# Antibody Fv design against Onchocercidae dynein light chain

Target, dynein light chain from Onchocercidae: MMNYSIEMDKAKALFAQKLVQKEIDMKNYNLQQIAKLLKETFDKTYGIGWQCIIGNSFGCYITHLPNSFLYFSVQYFSVILFQTNLTTAIV

Starting Fv, its heavy (HC) and light (LC) chains each numbered sequentially: VH: QVQLVQSGAEVKKPGASVKVSCKAFGYDTDYDVSHWVRQAPGQGLEWVGWIYFFISNARYAQKFQGRVTMTRDTSISTAYMELSRLRSDDTAVYYCARENLHTFSGLDSWGQGTMVTVSS VL: DIQMTQSPSSVSASVGDRVTIACQASQYIINRLNWYQQRPGKAPQLLIYKASNLYSGVPSRFSGSGSGTDFTLTINSLQPEDFATYYCQQSYGSSYTFGGGTKLEIK

All structures and outcomes here were computed predictions, and none came from an assay.

1. HC p.Asp30Tyr and HC p.Tyr52Leu replaced an aspartate salt-bridged to target Lys22 and a tyrosine that lay against target Phe15, Thr41 and Thr45, hydrogen-bonding the last. The variant was predicted to bind about as strongly as the starting design, which remained the reference. Tyr30 still touched Lys22, while Leu52 only grazed the target. A new salt bridge from HC Glu99 to target Lys44 may have offset the losses.

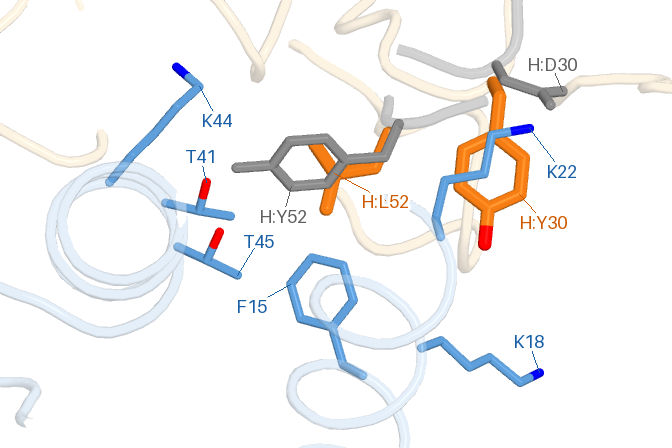
HC p.Tyr52Leu and p.Asp30Tyr with target Phe15, Lys22 and Thr45, old side chains in gray, new in orange and target residues in blue. Throughout, dashed lines are the polar contacts of just the one model drawn; a bond that most other predictions lack is treated as absent in the text.

2. HC p.Leu101Arg and LC p.Ser91Ile changed a leucine resting on target Leu37 and a serine whose backbone hydrogen-bonded target Lys44. Their predicted effect was to reduce binding greatly. No reliable pose emerged. Arginine may have suited the nonpolar contact poorly, but neither substitution was tested alone.

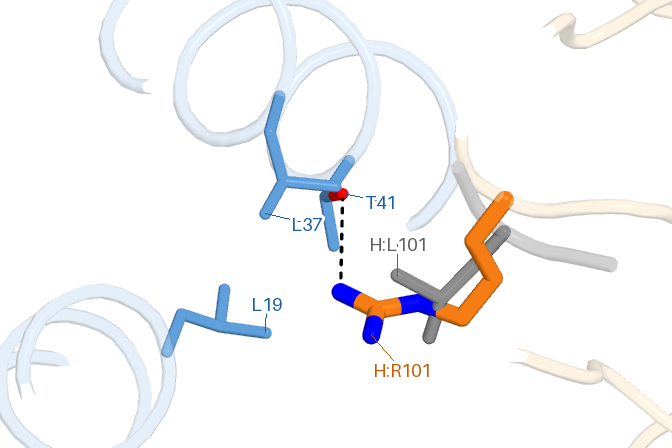
HC p.Leu101Arg with target Leu19, Leu37 and Thr41.

3. HC p.Asp30Leu removed the charge paired with target Lys22, and LC p.Tyr92Pro replaced a ring that brushed target Lys44 and Ile48. With both introduced, predicted affinity fell steeply. The binder's placement became uncertain. Since trial 1 had tolerated losing Asp30, loop distortion by proline was a plausible cause.

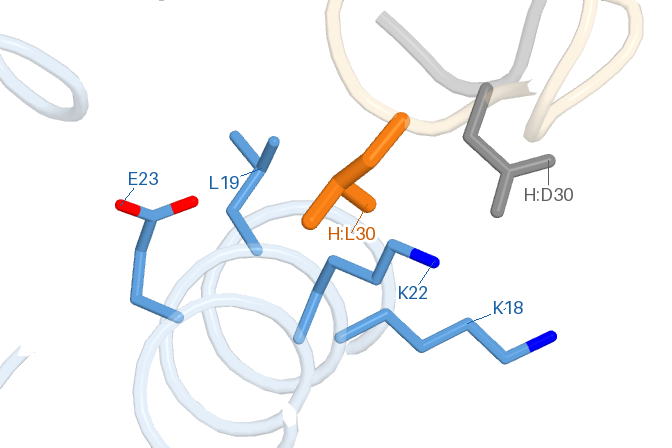
HC p.Asp30Leu, overlaid on the reference pose, with target Lys22 and Glu23.

4. HC p.Phe54Pro and HC p.Arg59Asn replaced a ring nestled among target Phe15, Lys18, Leu19 and Lys22 and an arginine hydrogen-bonded to the backbone of target Thr45. The pair was expected to impair binding severely. No dependable contacts could be read. Proline probably covered less of that patch and may have bent the loop.

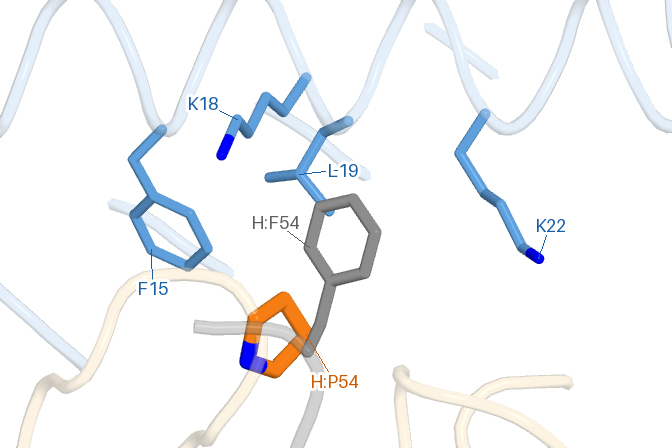
HC p.Phe54Pro, overlaid on the reference pose, with target Phe15, Lys18, Leu19 and Lys22.

5. HC p.Tyr52Leu again replaced the ring on target Phe15, Thr41 and Thr45, and LC p.Ser94Asp replaced a serine bonded to the backbone of target Lys44. The variant was modelled as neither stronger nor weaker, and was not kept. Leu52 touched Phe15, Asp94 found no lasting partner, and HC Asp28 and Glu99 paired with target Lys22 and Lys44 respectively, perhaps compensating for the lost bonds.

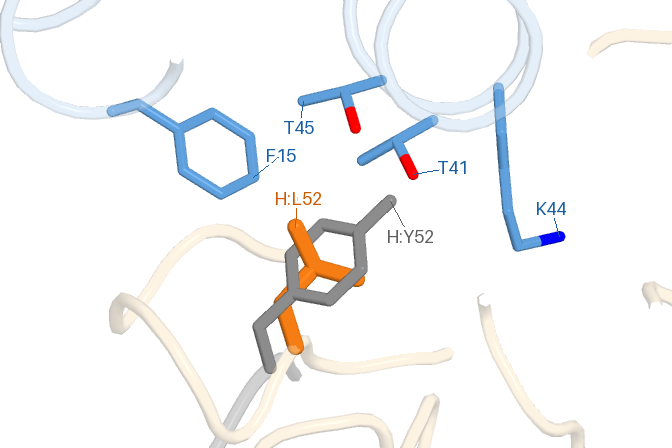
HC p.Tyr52Leu with target Phe15, Thr41 and Thr45.

6. HC p.Phe54Asp and LC p.Ser94Glu put acids in place of the ring by target Phe15 and Leu19 and the serine bonded to target Lys44. Their computed effect was a large reduction in binding. The complex could not be placed reliably. Burying a carboxylate against nonpolar side chains would probably have been costly.

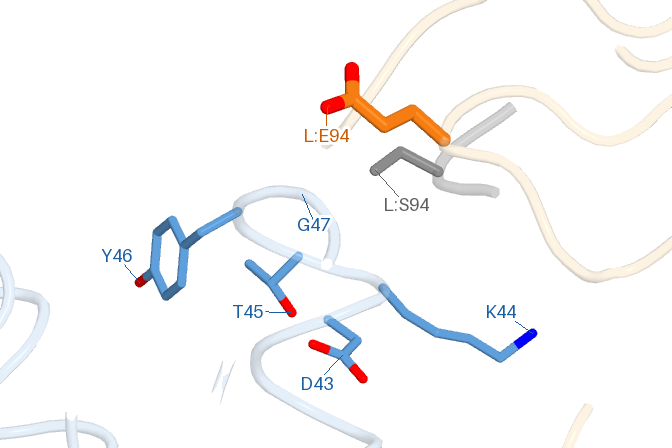
LC p.Ser94Glu, overlaid on the reference pose, with target Asp43, Lys44 and Thr45.

7. HC p.Phe54Ala removed the same ring from target Phe15 and Leu19, while LC p.Tyr28Arg changed a residue with no consistent contact. With these introduced, modelled affinity fell sharply. The pose was unresolved, but alanine was probably too small to cover the patch.

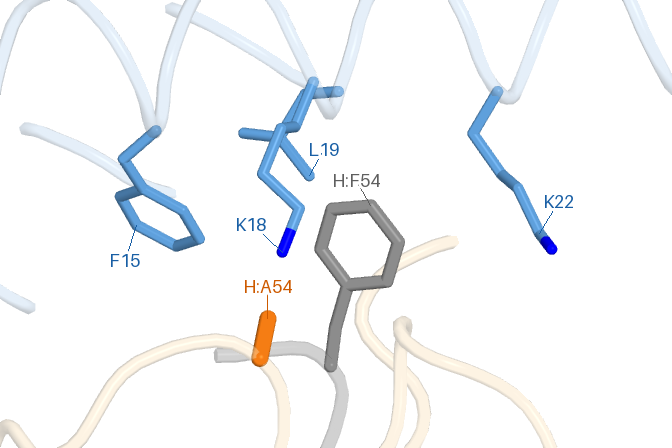
HC p.Phe54Ala with target Phe15, Lys18, Leu19 and Lys22.

8. HC p.Phe54Met and HC p.Arg59Thr replaced that ring and the arginine bonded to target Thr45. They were predicted to improve binding greatly, and the variant became the reference. Met54 kept the ring's partners and added a backbone hydrogen bond to target Lys18, while Thr59 made no stable contact. HC Asp28 paired with target Lys22. Flexible methionine may have fitted the helix better, though its share was not isolated.

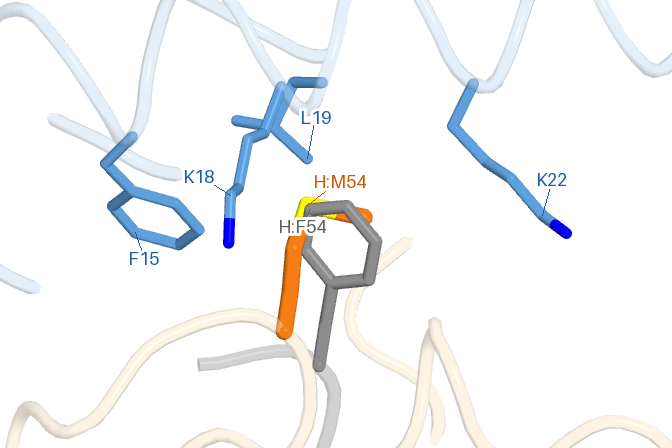
HC p.Phe54Met with target Phe15, Lys18, Leu19 and Lys22.

9. HC p.Met54Leu and LC p.Tyr96Phe changed the methionine spanning target Phe15 to Lys22 and a tyrosine hydrogen-bonded to target Lys44. The variant was predicted to be much the weaker binder. Leu54 touched only target Lys18 and Leu19, without the backbone bond, and Phe96 met Lys44 without a hydroxyl to offer. Either loss could have been responsible.

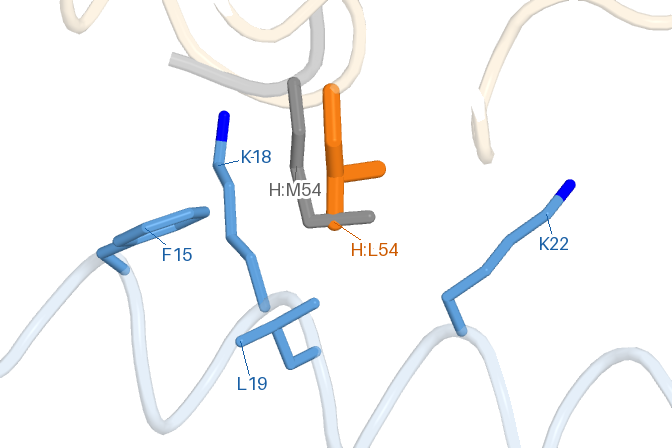
HC p.Met54Leu with target Phe15, Lys18, Leu19 and Lys22.

10. HC p.Asp28Ile removed a salt bridge to target Lys22, and HC p.Met54Phe restored the ring where methionine had engaged target Phe15, Lys18, Leu19 and Lys22. The modelled effect was to reduce binding greatly. No trustworthy pose remained. Phe54 had been compatible with the starting pose, so losing Asp28, with HC Arg59 already gone, may have contributed.

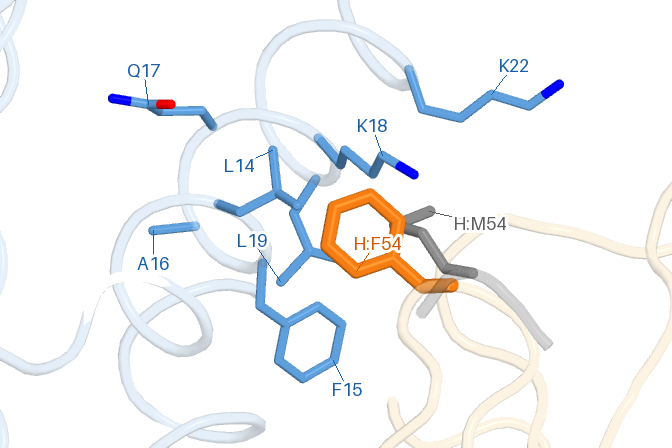
HC p.Met54Phe, overlaid on the reference pose, with target Phe15, Lys18, Leu19 and Lys22.

11. HC p.Asp30Tyr and LC p.Tyr96Glu replaced polar partners of target Lys22 and Lys44 respectively. With both introduced, predicted affinity fell. Glu96 formed a salt bridge with Lys44, but the binder shifted, and Lys22 lost its bridges to HC positions 28 and 30. The new pairing apparently could not make up for this.

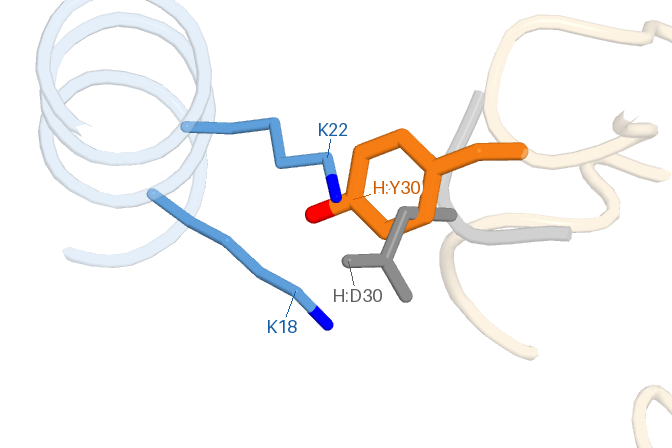
HC p.Asp30Tyr with target Lys18 and Lys22.

12. HC p.Tyr52Lys and HC p.His102Lys replaced the tyrosine on target Phe15 and Thr45 and a histidine that hydrogen-bonded target Glu23 and touched target Leu37. They were expected to impair binding. Lys52 kept the tyrosine's contacts and Lys102 salt-bridged Glu23, so the contacts did not explain the decline. A charge beside Phe15 may have been unfavorable.

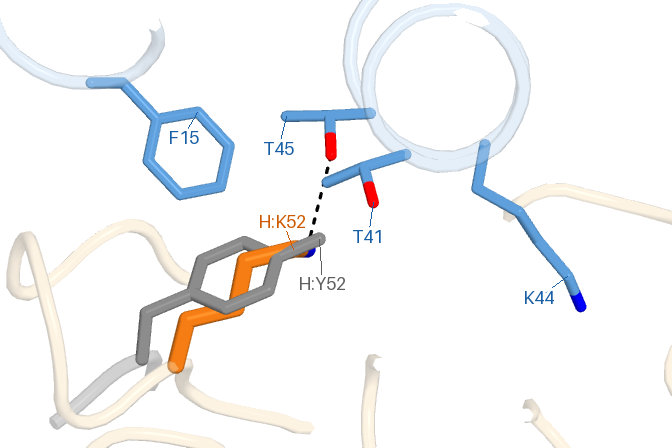
HC p.Tyr52Lys with target Phe15, Lys44 and Thr45.

13. HC p.Ile55Val shortened a side chain on target Phe15, and HC p.His102Arg replaced the histidine at target Glu23 and Leu37. The variant was predicted to be the stronger binder and became the reference. Val55 still met Phe15, while Arg102 left Leu37 and salt-bridged Glu23. Arginine's broad charged group probably suited the carboxylate, although valine may also have helped.

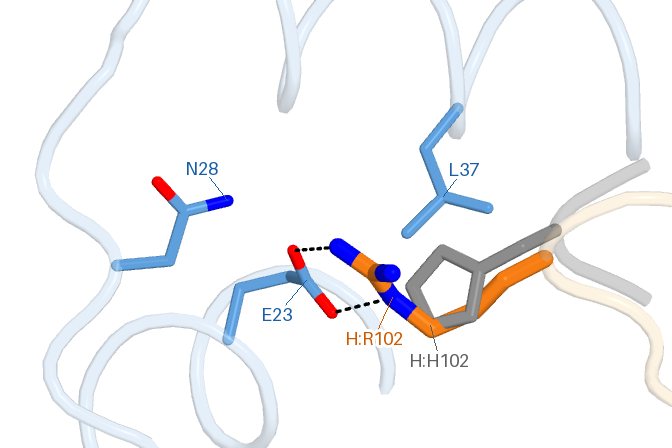
HC p.His102Arg with target Glu23, Asn28 and Leu37.

14. HC p.Asp30Tyr and HC p.Val55Phe put rings in place of the aspartate at target Lys22 and the valine on target Phe15. Their predicted effect was to reduce binding substantially. Phe55 also reached target Lys18 and Leu19, but the pose moved and HC Met54 lost Phe15 and its bond to Lys18. The larger residue seemed to crowd its neighbor.

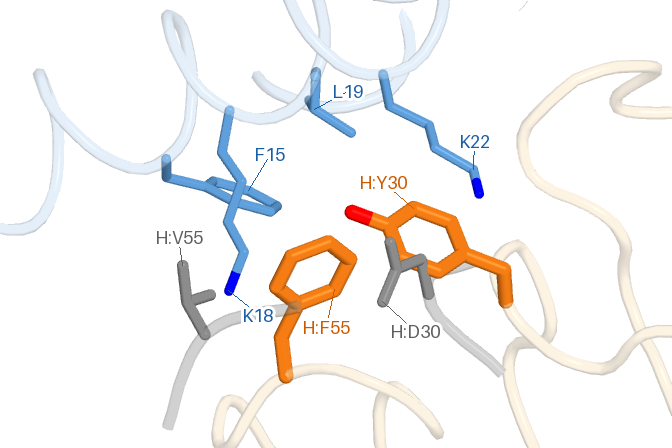
HC p.Val55Phe and p.Asp30Tyr with target Phe15, Lys18, Leu19 and Lys22.

15. HC p.Tyr31Phe and HC p.Arg102His changed two partners of target Glu23: a hydrogen-bonding tyrosine, which also touched target Lys22, and the salt-bridging arginine. With these introduced, computed affinity fell markedly. Phe31 spread over target Leu19, Lys22, Glu23 and Met26, and His102 hydrogen-bonded Glu23. Broader packing apparently could not replace the hydroxyl and the charge.

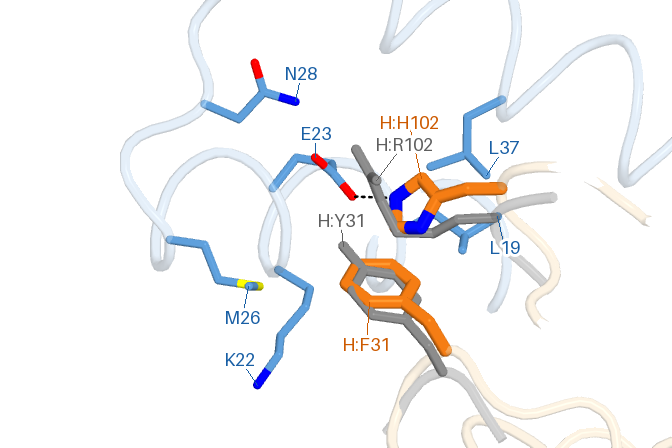
HC p.Tyr31Phe and p.Arg102His with target Leu19, Glu23, Met26 and Leu37.

16. HC p.Asp30Tyr and HC p.Tyr31Gln replaced adjacent residues bonded to target Lys22 and Glu23. They were predicted to impair binding severely. The binder's position was too uncertain to interpret, but disturbing both polar contacts may have loosened the loop from the helix.

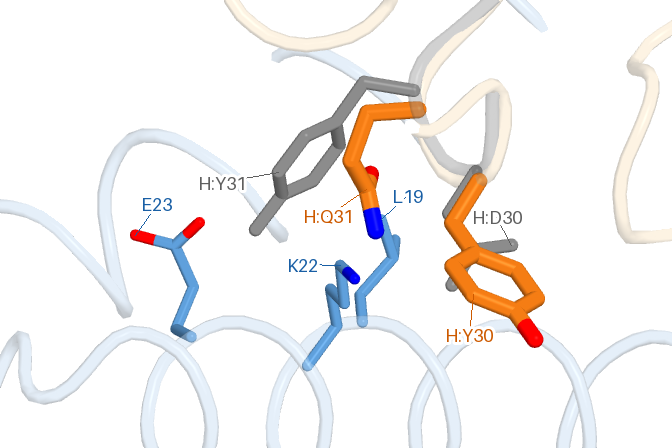
HC p.Tyr31Gln and p.Asp30Tyr, overlaid on the reference pose, with target Leu19, Lys22 and Glu23.

17. HC p.Tyr52Lys and HC p.Val55Ile changed residues on target Phe15, the tyrosine also bonding target Thr45. The variant was modelled as a far weaker binder. Both positions kept their partners, so the contacts explained little. The result echoed trial 12, suggesting a cost for lysine at position 52.

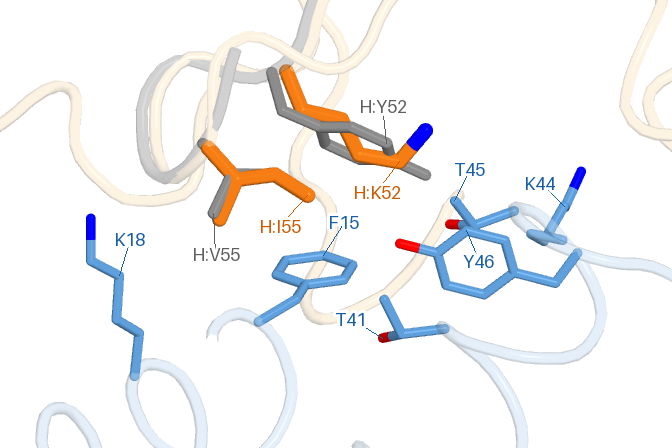
HC p.Tyr52Lys and p.Val55Ile with target Phe15, Lys18 and Thr45.

18. HC p.Trp50Ser and HC p.Phe104Leu removed aromatic rings lying against target Lys44. They were predicted to improve binding, and both were kept. Ser50 had no persistent contact, Leu104 rested on target Glu40, and HC Glu99 salt-bridged Lys44, which lost its bonds to the LC Ser91 and Gly93 backbone. Less bulk may have let the lysine reach the acid.

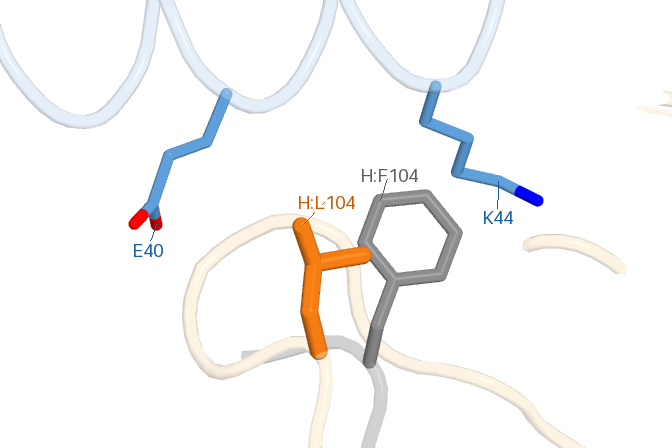
HC p.Phe104Leu with target Glu40 and Lys44.

The best design came from trial 18 and was predicted to bind far better than the start. It carried HC p.Trp50Ser, p.Phe54Met, p.Ile55Val, p.Arg59Thr, p.His102Arg and p.Phe104Leu, with the LC unchanged.

Final design: VH: QVQLVQSGAEVKKPGASVKVSCKAFGYDTDYDVSHWVRQAPGQGLEWVGSIYFMVSNATYAQKFQGRVTMTRDTSISTAYMELSRLRSDDTAVYYCARENLRTLSGLDSWGQGTMVTVSS VL: DIQMTQSPSSVSASVGDRVTIACQASQYIINRLNWYQQRPGKAPQLLIYKASNLYSGVPSRFSGSGSGTDFTLTINSLQPEDFATYYCQQSYGSSYTFGGGTKLEIK

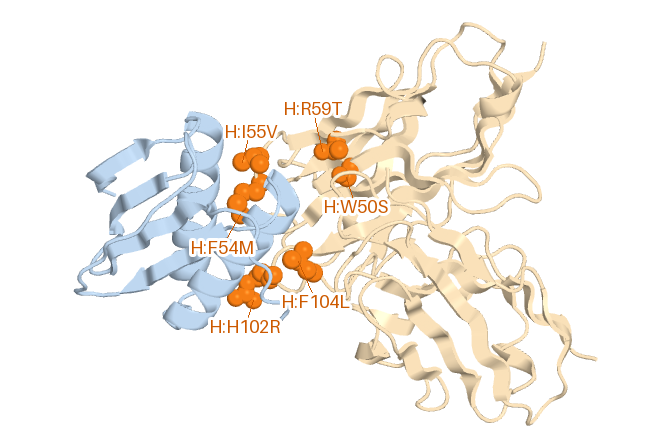
The final complex, with the target pale blue, the binder pale orange and side chains that differ from the start as orange spheres.

The predictions favored an interface carried mainly by the HC, although paired substitutions left each single preference an inference. Around target Phe15 and Leu19, they favored flexible, nonpolar methionine at HC 54, small valine at HC 55 and an uncharged residue at HC 52, where tyrosine and leucine fared alike. The target's charges were best met by HC Asp28 and Asp30 at Lys22, HC Tyr31 and Arg102 at Glu23, and HC Glu99 and LC Tyr96 at Lys44, with smaller residues at HC 50 and 104 and leucine retained at HC 101.

The predictions disfavored variants with proline, aspartate, alanine or leucine at HC 54, lysine at HC 52 or phenylalanine at HC 55, and those lacking the hydroxyl of HC Tyr31 or LC Tyr96. Replacing HC Asp30 was tolerated once but never accompanied a gain. Extra packing was not favored where it came at the expense of the bonds to target Lys22 and Glu23.